# Editing a minibinder against PhoU

The target was PhoU, a phosphate-specific transport system accessory protein from Nocardiaceae: MRERFHEHLDSFAATLAILCESSGTAMREATVALLRADLELAEKVIDDVGRIDQLALGCEENAFTLLALQAPVAGELRQIVGGVHIVADIGRMGGLARHVAQVTRRRHPDQVLPDDVRTEFAEMGRVAVAMAATAGDVLAGHDPERAAGLDLDDEAIDEMQSRLLVHITGPAWEHGVQAAIDVTLLARYYERYADHAVQVGRRVVYLVTGSNPPGSGALR

The starting design was a 68-residue minibinder: MSAKQAILESVEIYKGVSKEMERRLRELAKEDLSEIALIVYALQIVMKYPDEDDKEEIAETIKELLAQ

Predicted structure:
């Protein structure tokens, strides 16, 4: 019973790392598919996110099994509860990547993006994927201090979205209502993805810091 | 359907889902803005204030109403 608990806890942590990496890959490929009008890649992303969803559901079920098997001590309880929140955020990131891919599929063979917004979406995609990679590195214990910088990266995406909004609603927009709707929703998907990546990073820092030896002194 | 009509219809369809969304959409519907600006701001509101699980449904409803 005690051996099975530790095996499940290790498996839970390993699954979080896989989910985070997979969610980052999904958004990277969704962005490439968007920029290239690549139907085959868009469909791959949609299928891959379906597998991410199944893995996330199983991870949540394992967390509830861990809670039921043992009366976990404070540290273990914090890890399990924190992990459930991380799974939820990563699942939402995967879903947002799927939405980007679905816009590509819906418009194929037409290009979704007007030429004058393509550079901004390439940059939003690059920053969002970098944020997911940072969150994954923090989860794997490689560089927890970088999670604190995720707020600056999120601000950069918010600023890019704000510029897009001004452009779409301004007098220079000649691409019509359908493109305005698509670009508005796409920009929001990247912003929400970035918001969830910030939350993952914050939760992982809390779990890693809580894993440090007691006696660290006052936190500031 | 016009942007103002679609906005107000969506407020009635989703009454009670989000007070903040409802308030902001009603305020938006009173603005003297272009069709595109009304649509863009409405989508921004519905993708921000409701619960995550509701956002896509509400956005799809607005798109459907606009197509009528």

The site lay mostly on target helices, combining nonpolar side chains such as Leu165, Ile181 and Leu185 with basic ones such as Arg92, Arg188 and Arg192. The binder faced it with helices 3 and 4. Below, residues numbered up to 68 are the binder's, and all higher numbers are the target's.

Every structure here, and every gain, loss or tie, was computed rather than measured. Each trial edited the incumbent, the best design so far, and was compared with it.

## The faces of helices 3 and 4

With alanine 37 to valine and valine 40 to alanine, trial 1 was predicted to impair engagement with the target severely. Both original residues had rested against Thr169, and the variant could not be placed reliably. Adding bulk at one position while removing it at the other may have spoiled a close fit.

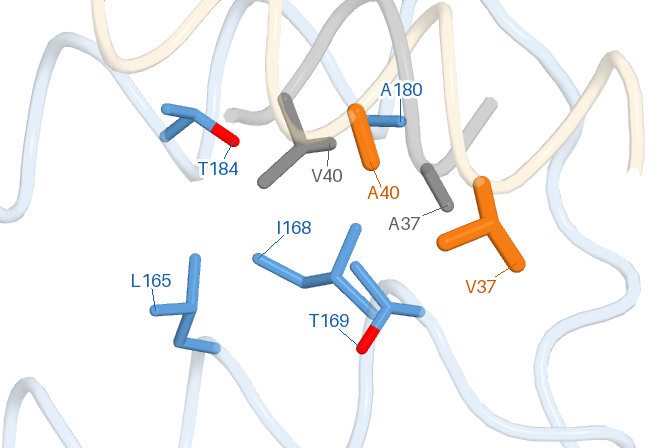
Alanine 37 to valine and valine 40 to alanine, overlaid on the earlier pose near Ile168 and Thr169, with old side chains gray, new ones orange and target residues blue. Each close-up shows one of several predicted models, with close polar atoms joined by dashes; a bond that most other predictions lack is treated as absent in the text.

In trial 2, lysine 55 to proline and leucine 66 to valine sent predicted binding down. Lys55 had sat near the similarly charged Arg192, whereas proline only grazed Leu185. Val66 lost a faint contact with Ile181, and Glu56 lost its hydrogen bond to Tyr189. Proline lacks a backbone amide hydrogen and may have distorted helix 4, which a new Glu60 salt bridge to Arg106 apparently could not offset.

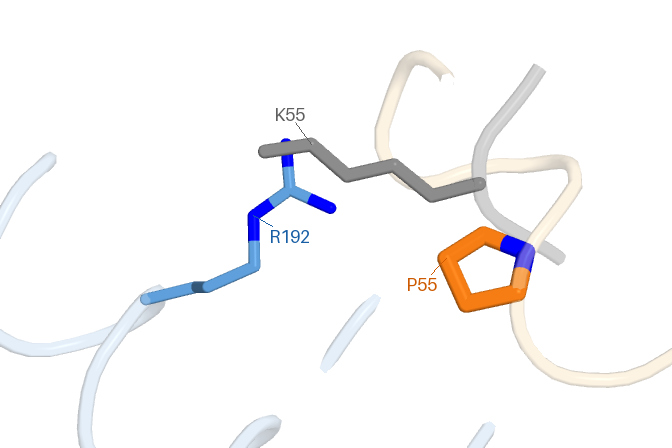
Lysine 55 to proline, with target Arg192.

Trial 3, glutamate 52 to glutamine with glutamate 56 to alanine, likely disfavored complex formation strongly. Both glutamates had formed salt bridges with Arg192. Gln52 offered only hydrogen bonds, to Arg192 and His196, while Ala56 lost the bond to Tyr189 and scarcely reached His99. This basic patch seemed to need negative charge.

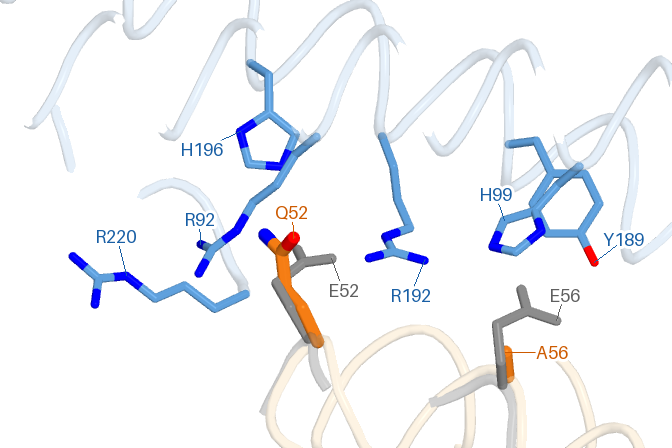
Glutamate 52 to glutamine and glutamate 56 to alanine, with target Arg92, His99, Tyr189, Arg192 and His196.

The variant in trial 4, valine 40 to isoleucine with leucine 43 to asparagine, looked like a worse binder than the incumbent in the model. The pose shifted, though Ile40 still met Thr169. Leu43 had nestled against Ile181, Thr184 and Leu185; asparagine instead touched Thr169 and hydrogen-bonded to Thr184, probably a poor trade for nonpolar packing.

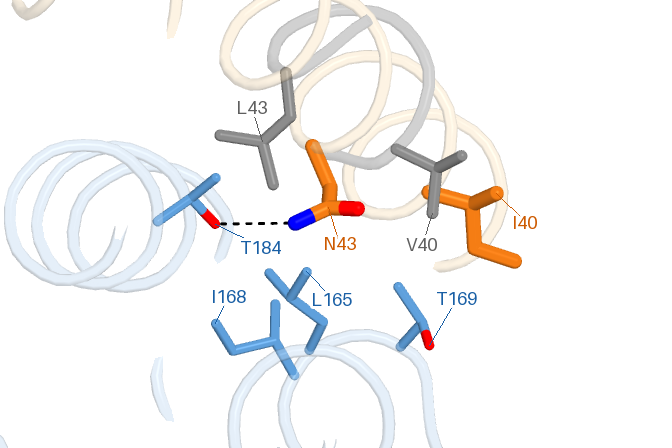
Valine 40 to isoleucine and leucine 43 to asparagine near Thr169 and Thr184, with the old binder overlaid on the new pose.

When the binder took on lysine 55 to arginine and isoleucine 62 to leucine in trial 5, its predicted engagement was enhanced, and both edits were carried forward. The edited residues' contacts did not explain this: Arg55 lay near the like charges of Arg188 and Arg192, and position 62 had no lasting contact before or after. A new salt bridge from Glu52 to Arg92 may have helped.

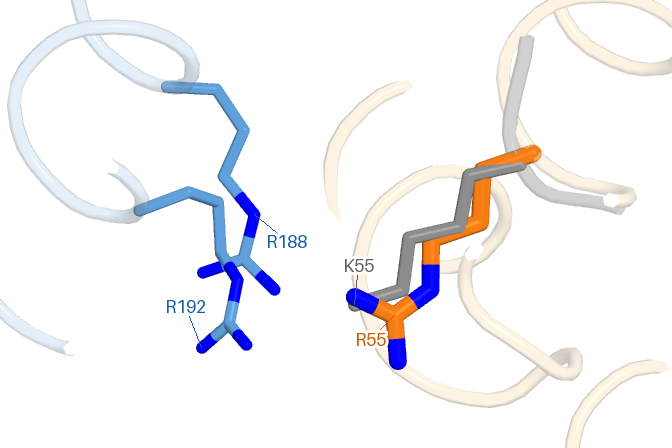
Lysine 55 to arginine, with target Arg188 and Arg192.

Computed binding fell in trial 6, with tyrosine 41 to tryptophan and glutamate 56 to asparagine. The larger ring kept Thr169 and also reached Leu165, while Asn56 hydrogen-bonded to His99 instead of Tyr189. Either edit could have been responsible.

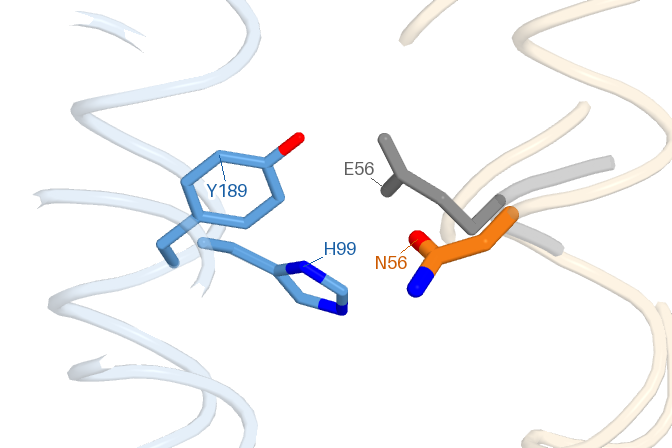
Glutamate 56 to asparagine, with target His99 and Tyr189.

Glutamine 44 to methionine and lysine 63 to glutamate, in trial 7, likely disfavored complex formation. Met44 added Thr184 to the existing Leu165 contact. Glu63 exchanged an unfavorable neighbor, Arg106, for a salt bridge with Arg107 and a hydrogen bond to Gln178. However, it approached the acidic Asp182, and Asp53 lost its salt bridge to Arg92, so the charge reversal may have cost more than it gained.

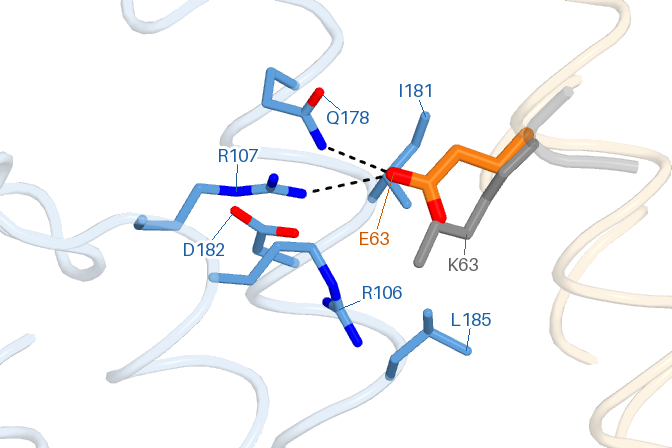
Lysine 63 to glutamate, with target Arg106, Arg107, Gln178, Ile181 and Asp182.

## The arginine-rich patch and the packing beside it

Trial 8's variant, alanine 37 to leucine with glutamate 52 to lysine, looked like a far worse binder in the prediction. No trustworthy pose emerged. Glu52 had paired with Arg92 and Arg192, which should repel lysine, and leucine may have crowded Thr169 where alanine had fitted.

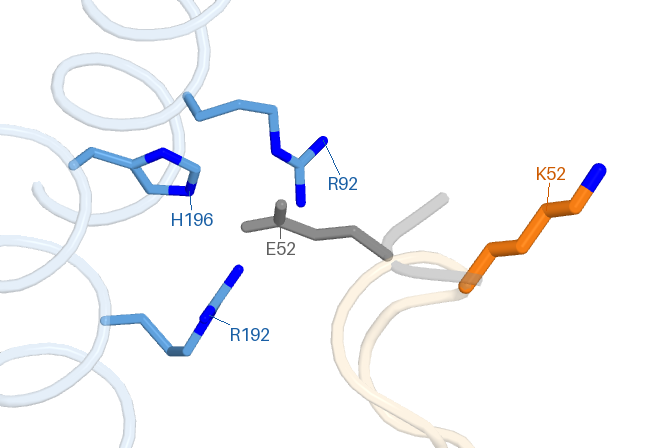
Glutamate 52 to lysine, with target Arg92, Arg192 and His196.

Taking on glutamine 5 to glutamate and arginine 55 to phenylalanine in trial 9 enhanced the binder's modelled engagement, and this variant became the incumbent. Position 5, in helix 1, made no stable target contact in either form. Phe55 lay against Arg188 and Tyr189, replacing a positive charge among arginines with an aromatic ring, which can stack on both side chains. That was the likelier source of the gain, although it was not tested alone.

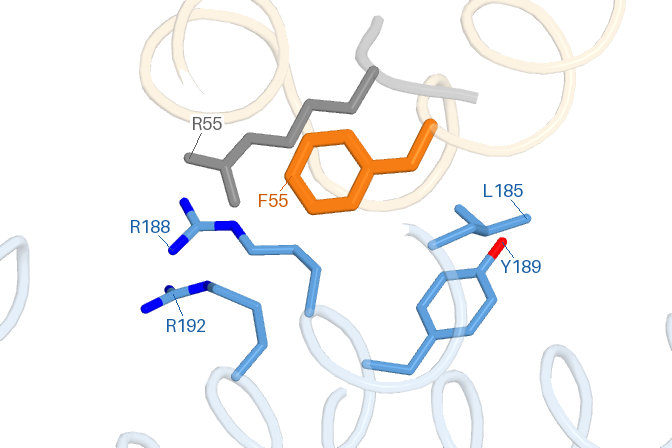
Arginine 55 to phenylalanine near Arg188, Tyr189 and Arg192, with the old binder overlaid on the new pose.

Predicted binding dropped sharply in trial 10, after leucine 43 to valine and lysine 48 to histidine. Val43 still touched Ile181 and Thr184, and His48 brushed Arg188 much as lysine had, though no longer Arg220. These small changes hardly explained the loss; valine's shorter reach and lower helix propensity were possible causes.

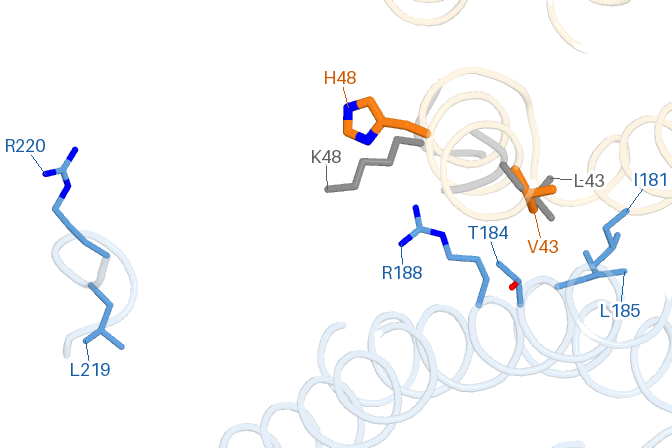
Leucine 43 to valine and lysine 48 to histidine, with target Ile181, Thr184, Arg188 and Arg220.

In trial 11, isoleucine 36 to leucine and lysine 63 to phenylalanine likely weighed heavily against complex formation. Leu36 kept Trp173 and Val177 but lost Ile168 and Gly176, suggesting that side-chain shape mattered there. Phe63 still lay against Gln178 and Ile181 but gave up lysine's salt bridge to Asp182.

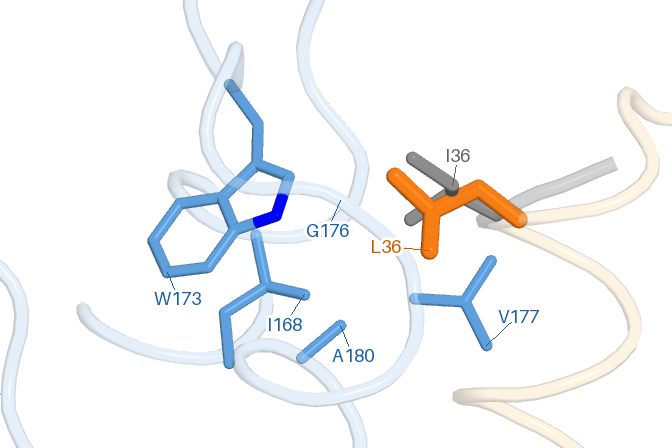
Isoleucine 36 to leucine, with target Ile168, Trp173, Gly176 and Val177.

The trial 12 variant, tyrosine 41 to valine with glutamate 52 to histidine, appeared in the model to be a much poorer binder than the incumbent. Val41 no longer held Thr169. His52 kept none of glutamate's contacts with Arg92, Leu96, Arg192 and His196, and Asp53 also parted from Arg92. A mostly neutral histidine was presumably no substitute for a carboxylate.

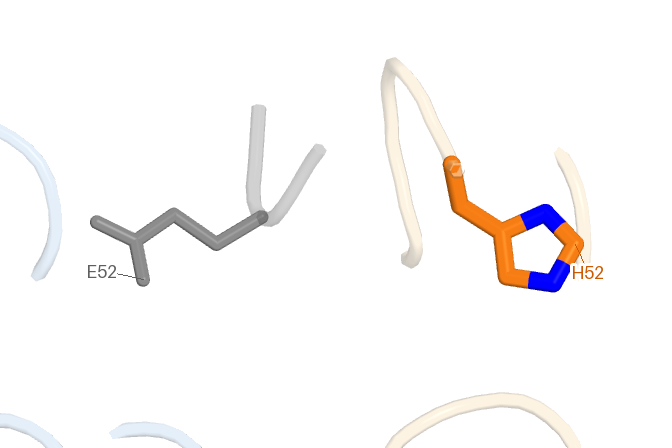
Glutamate 52 to histidine, with the old binder overlaid on the new pose and no target residue near enough to draw.

Once the binder took on phenylalanine 55 to arginine and glutamate 60 to phenylalanine in trial 13, its expected engagement was greatly impaired. Arg55 gave up the ring's packing and put positive charge back beside Arg188 and Arg192. Phe60 lost the salt bridge to Arg106 and found no lasting partner. Both changes plausibly contributed.

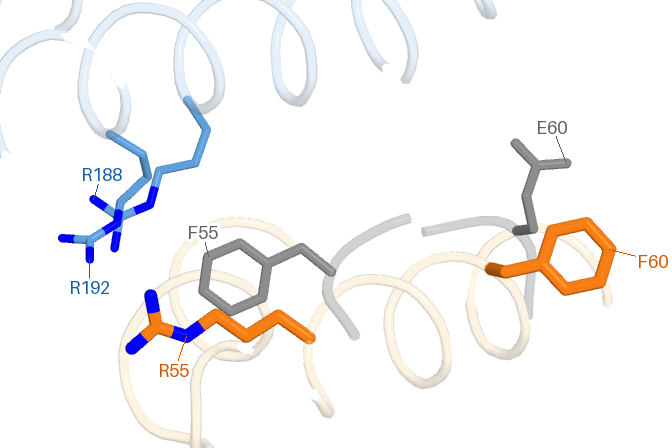
Phenylalanine 55 to arginine and glutamate 60 to phenylalanine near Arg188 and Arg192, with the old binder overlaid on the new pose.

With glutamate 52 to lysine and leucine 66 to tyrosine in trial 14, computed binding went down steeply. Tyr66 met Val177 as leucine had, but Lys52 lost all steady contact with the target. Every replacement of Glu52 had accompanied a large predicted loss, pointing to its charge, though each came with another edit.

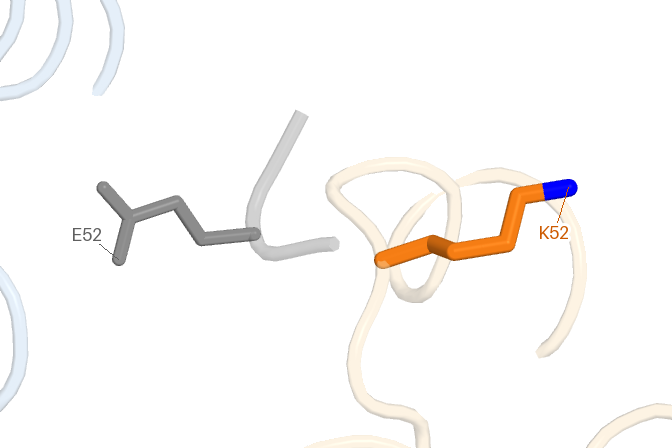
Glutamate 52 to lysine, with the old binder overlaid on the new pose and no target residue within drawing range.

## The surface around Thr184 and Leu185

Trial 15, glutamine 44 to arginine with proline 50 to asparagine, likely favored complex formation, and both edits were kept. Arg44 retained glutamine's packing on Leu165 and Thr184 and added a salt bridge to Glu191, which may have outweighed its closeness to Arg188. Loop position 50 had no persistent target contact either way, though an effect through the backbone remained possible.

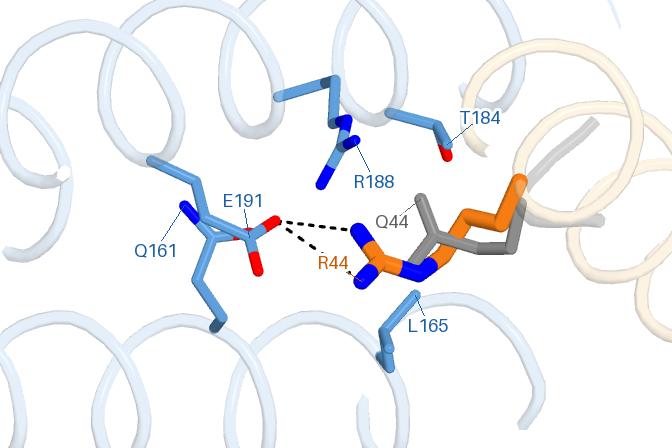
Glutamine 44 to arginine, with target Leu165, Thr184, Arg188 and Glu191.

The variant in trial 16, leucine 43 to methionine with glutamate 56 to valine, looked like neither a better nor a worse binder in the prediction, so the incumbent stayed. Met43 kept Ile181 and Thr184 and added Leu185. Val56 lost the salt bridge to Arg106 and only skimmed Arg106, Leu185 and Tyr189. The edits may have cancelled out, or both may have been tolerated.

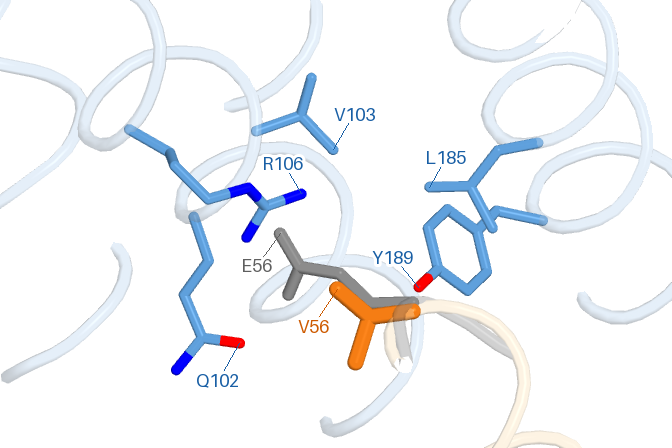
Glutamate 56 to valine, with target Arg106, Leu185 and Tyr189.

## The whole interface

The best design came from trial 15 and carried Glu5, Arg44, Asn50, Phe55 and Leu62. It was predicted to bind far better than the start, with a confidently modelled interface: MSAKEAILESVEIYKGVSKEMERRLRELAKEDLSEIALIVYALRIVMKYNDEDDFEEIAETLKELLAQ

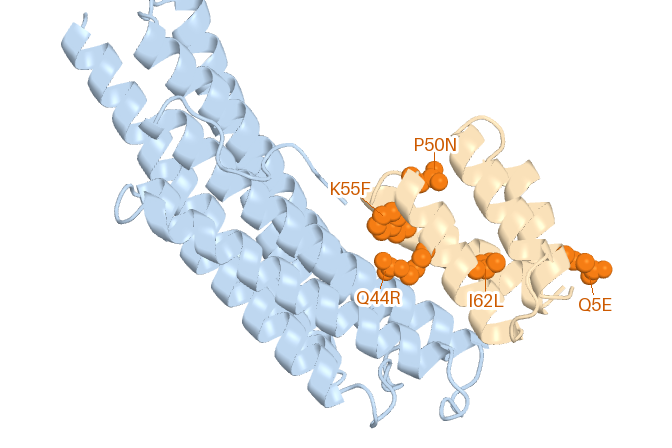
The final complex, with the target pale blue, the binder pale orange and side chains that differ from the start as orange spheres.

Although edits always came in pairs, the predictions favored a consistent pattern. Helix 3 supplied fitted packing: Ile36 against Ile168 and Val177, Ala37, Val40 and Tyr41 around Thr169, and leucine or perhaps methionine at 43 against Ile181 and Thr184. Arginine at 44 reached Glu191.

On helix 4, the predictions favored glutamate at 52 between Arg92 and Arg192, supported by Asp51 and Asp53, and an aromatic ring at 55 against Arg188 and Tyr189. Glu60 paired with Arg106 and Lys63 with Asp182, while the need for Glu56 was less certain. The changes to avoid appeared to be removing or reversing the charge at 52, proline or a return to positive charge at 55, a short or polar side chain at 43, and reshaping the residues around Thr169.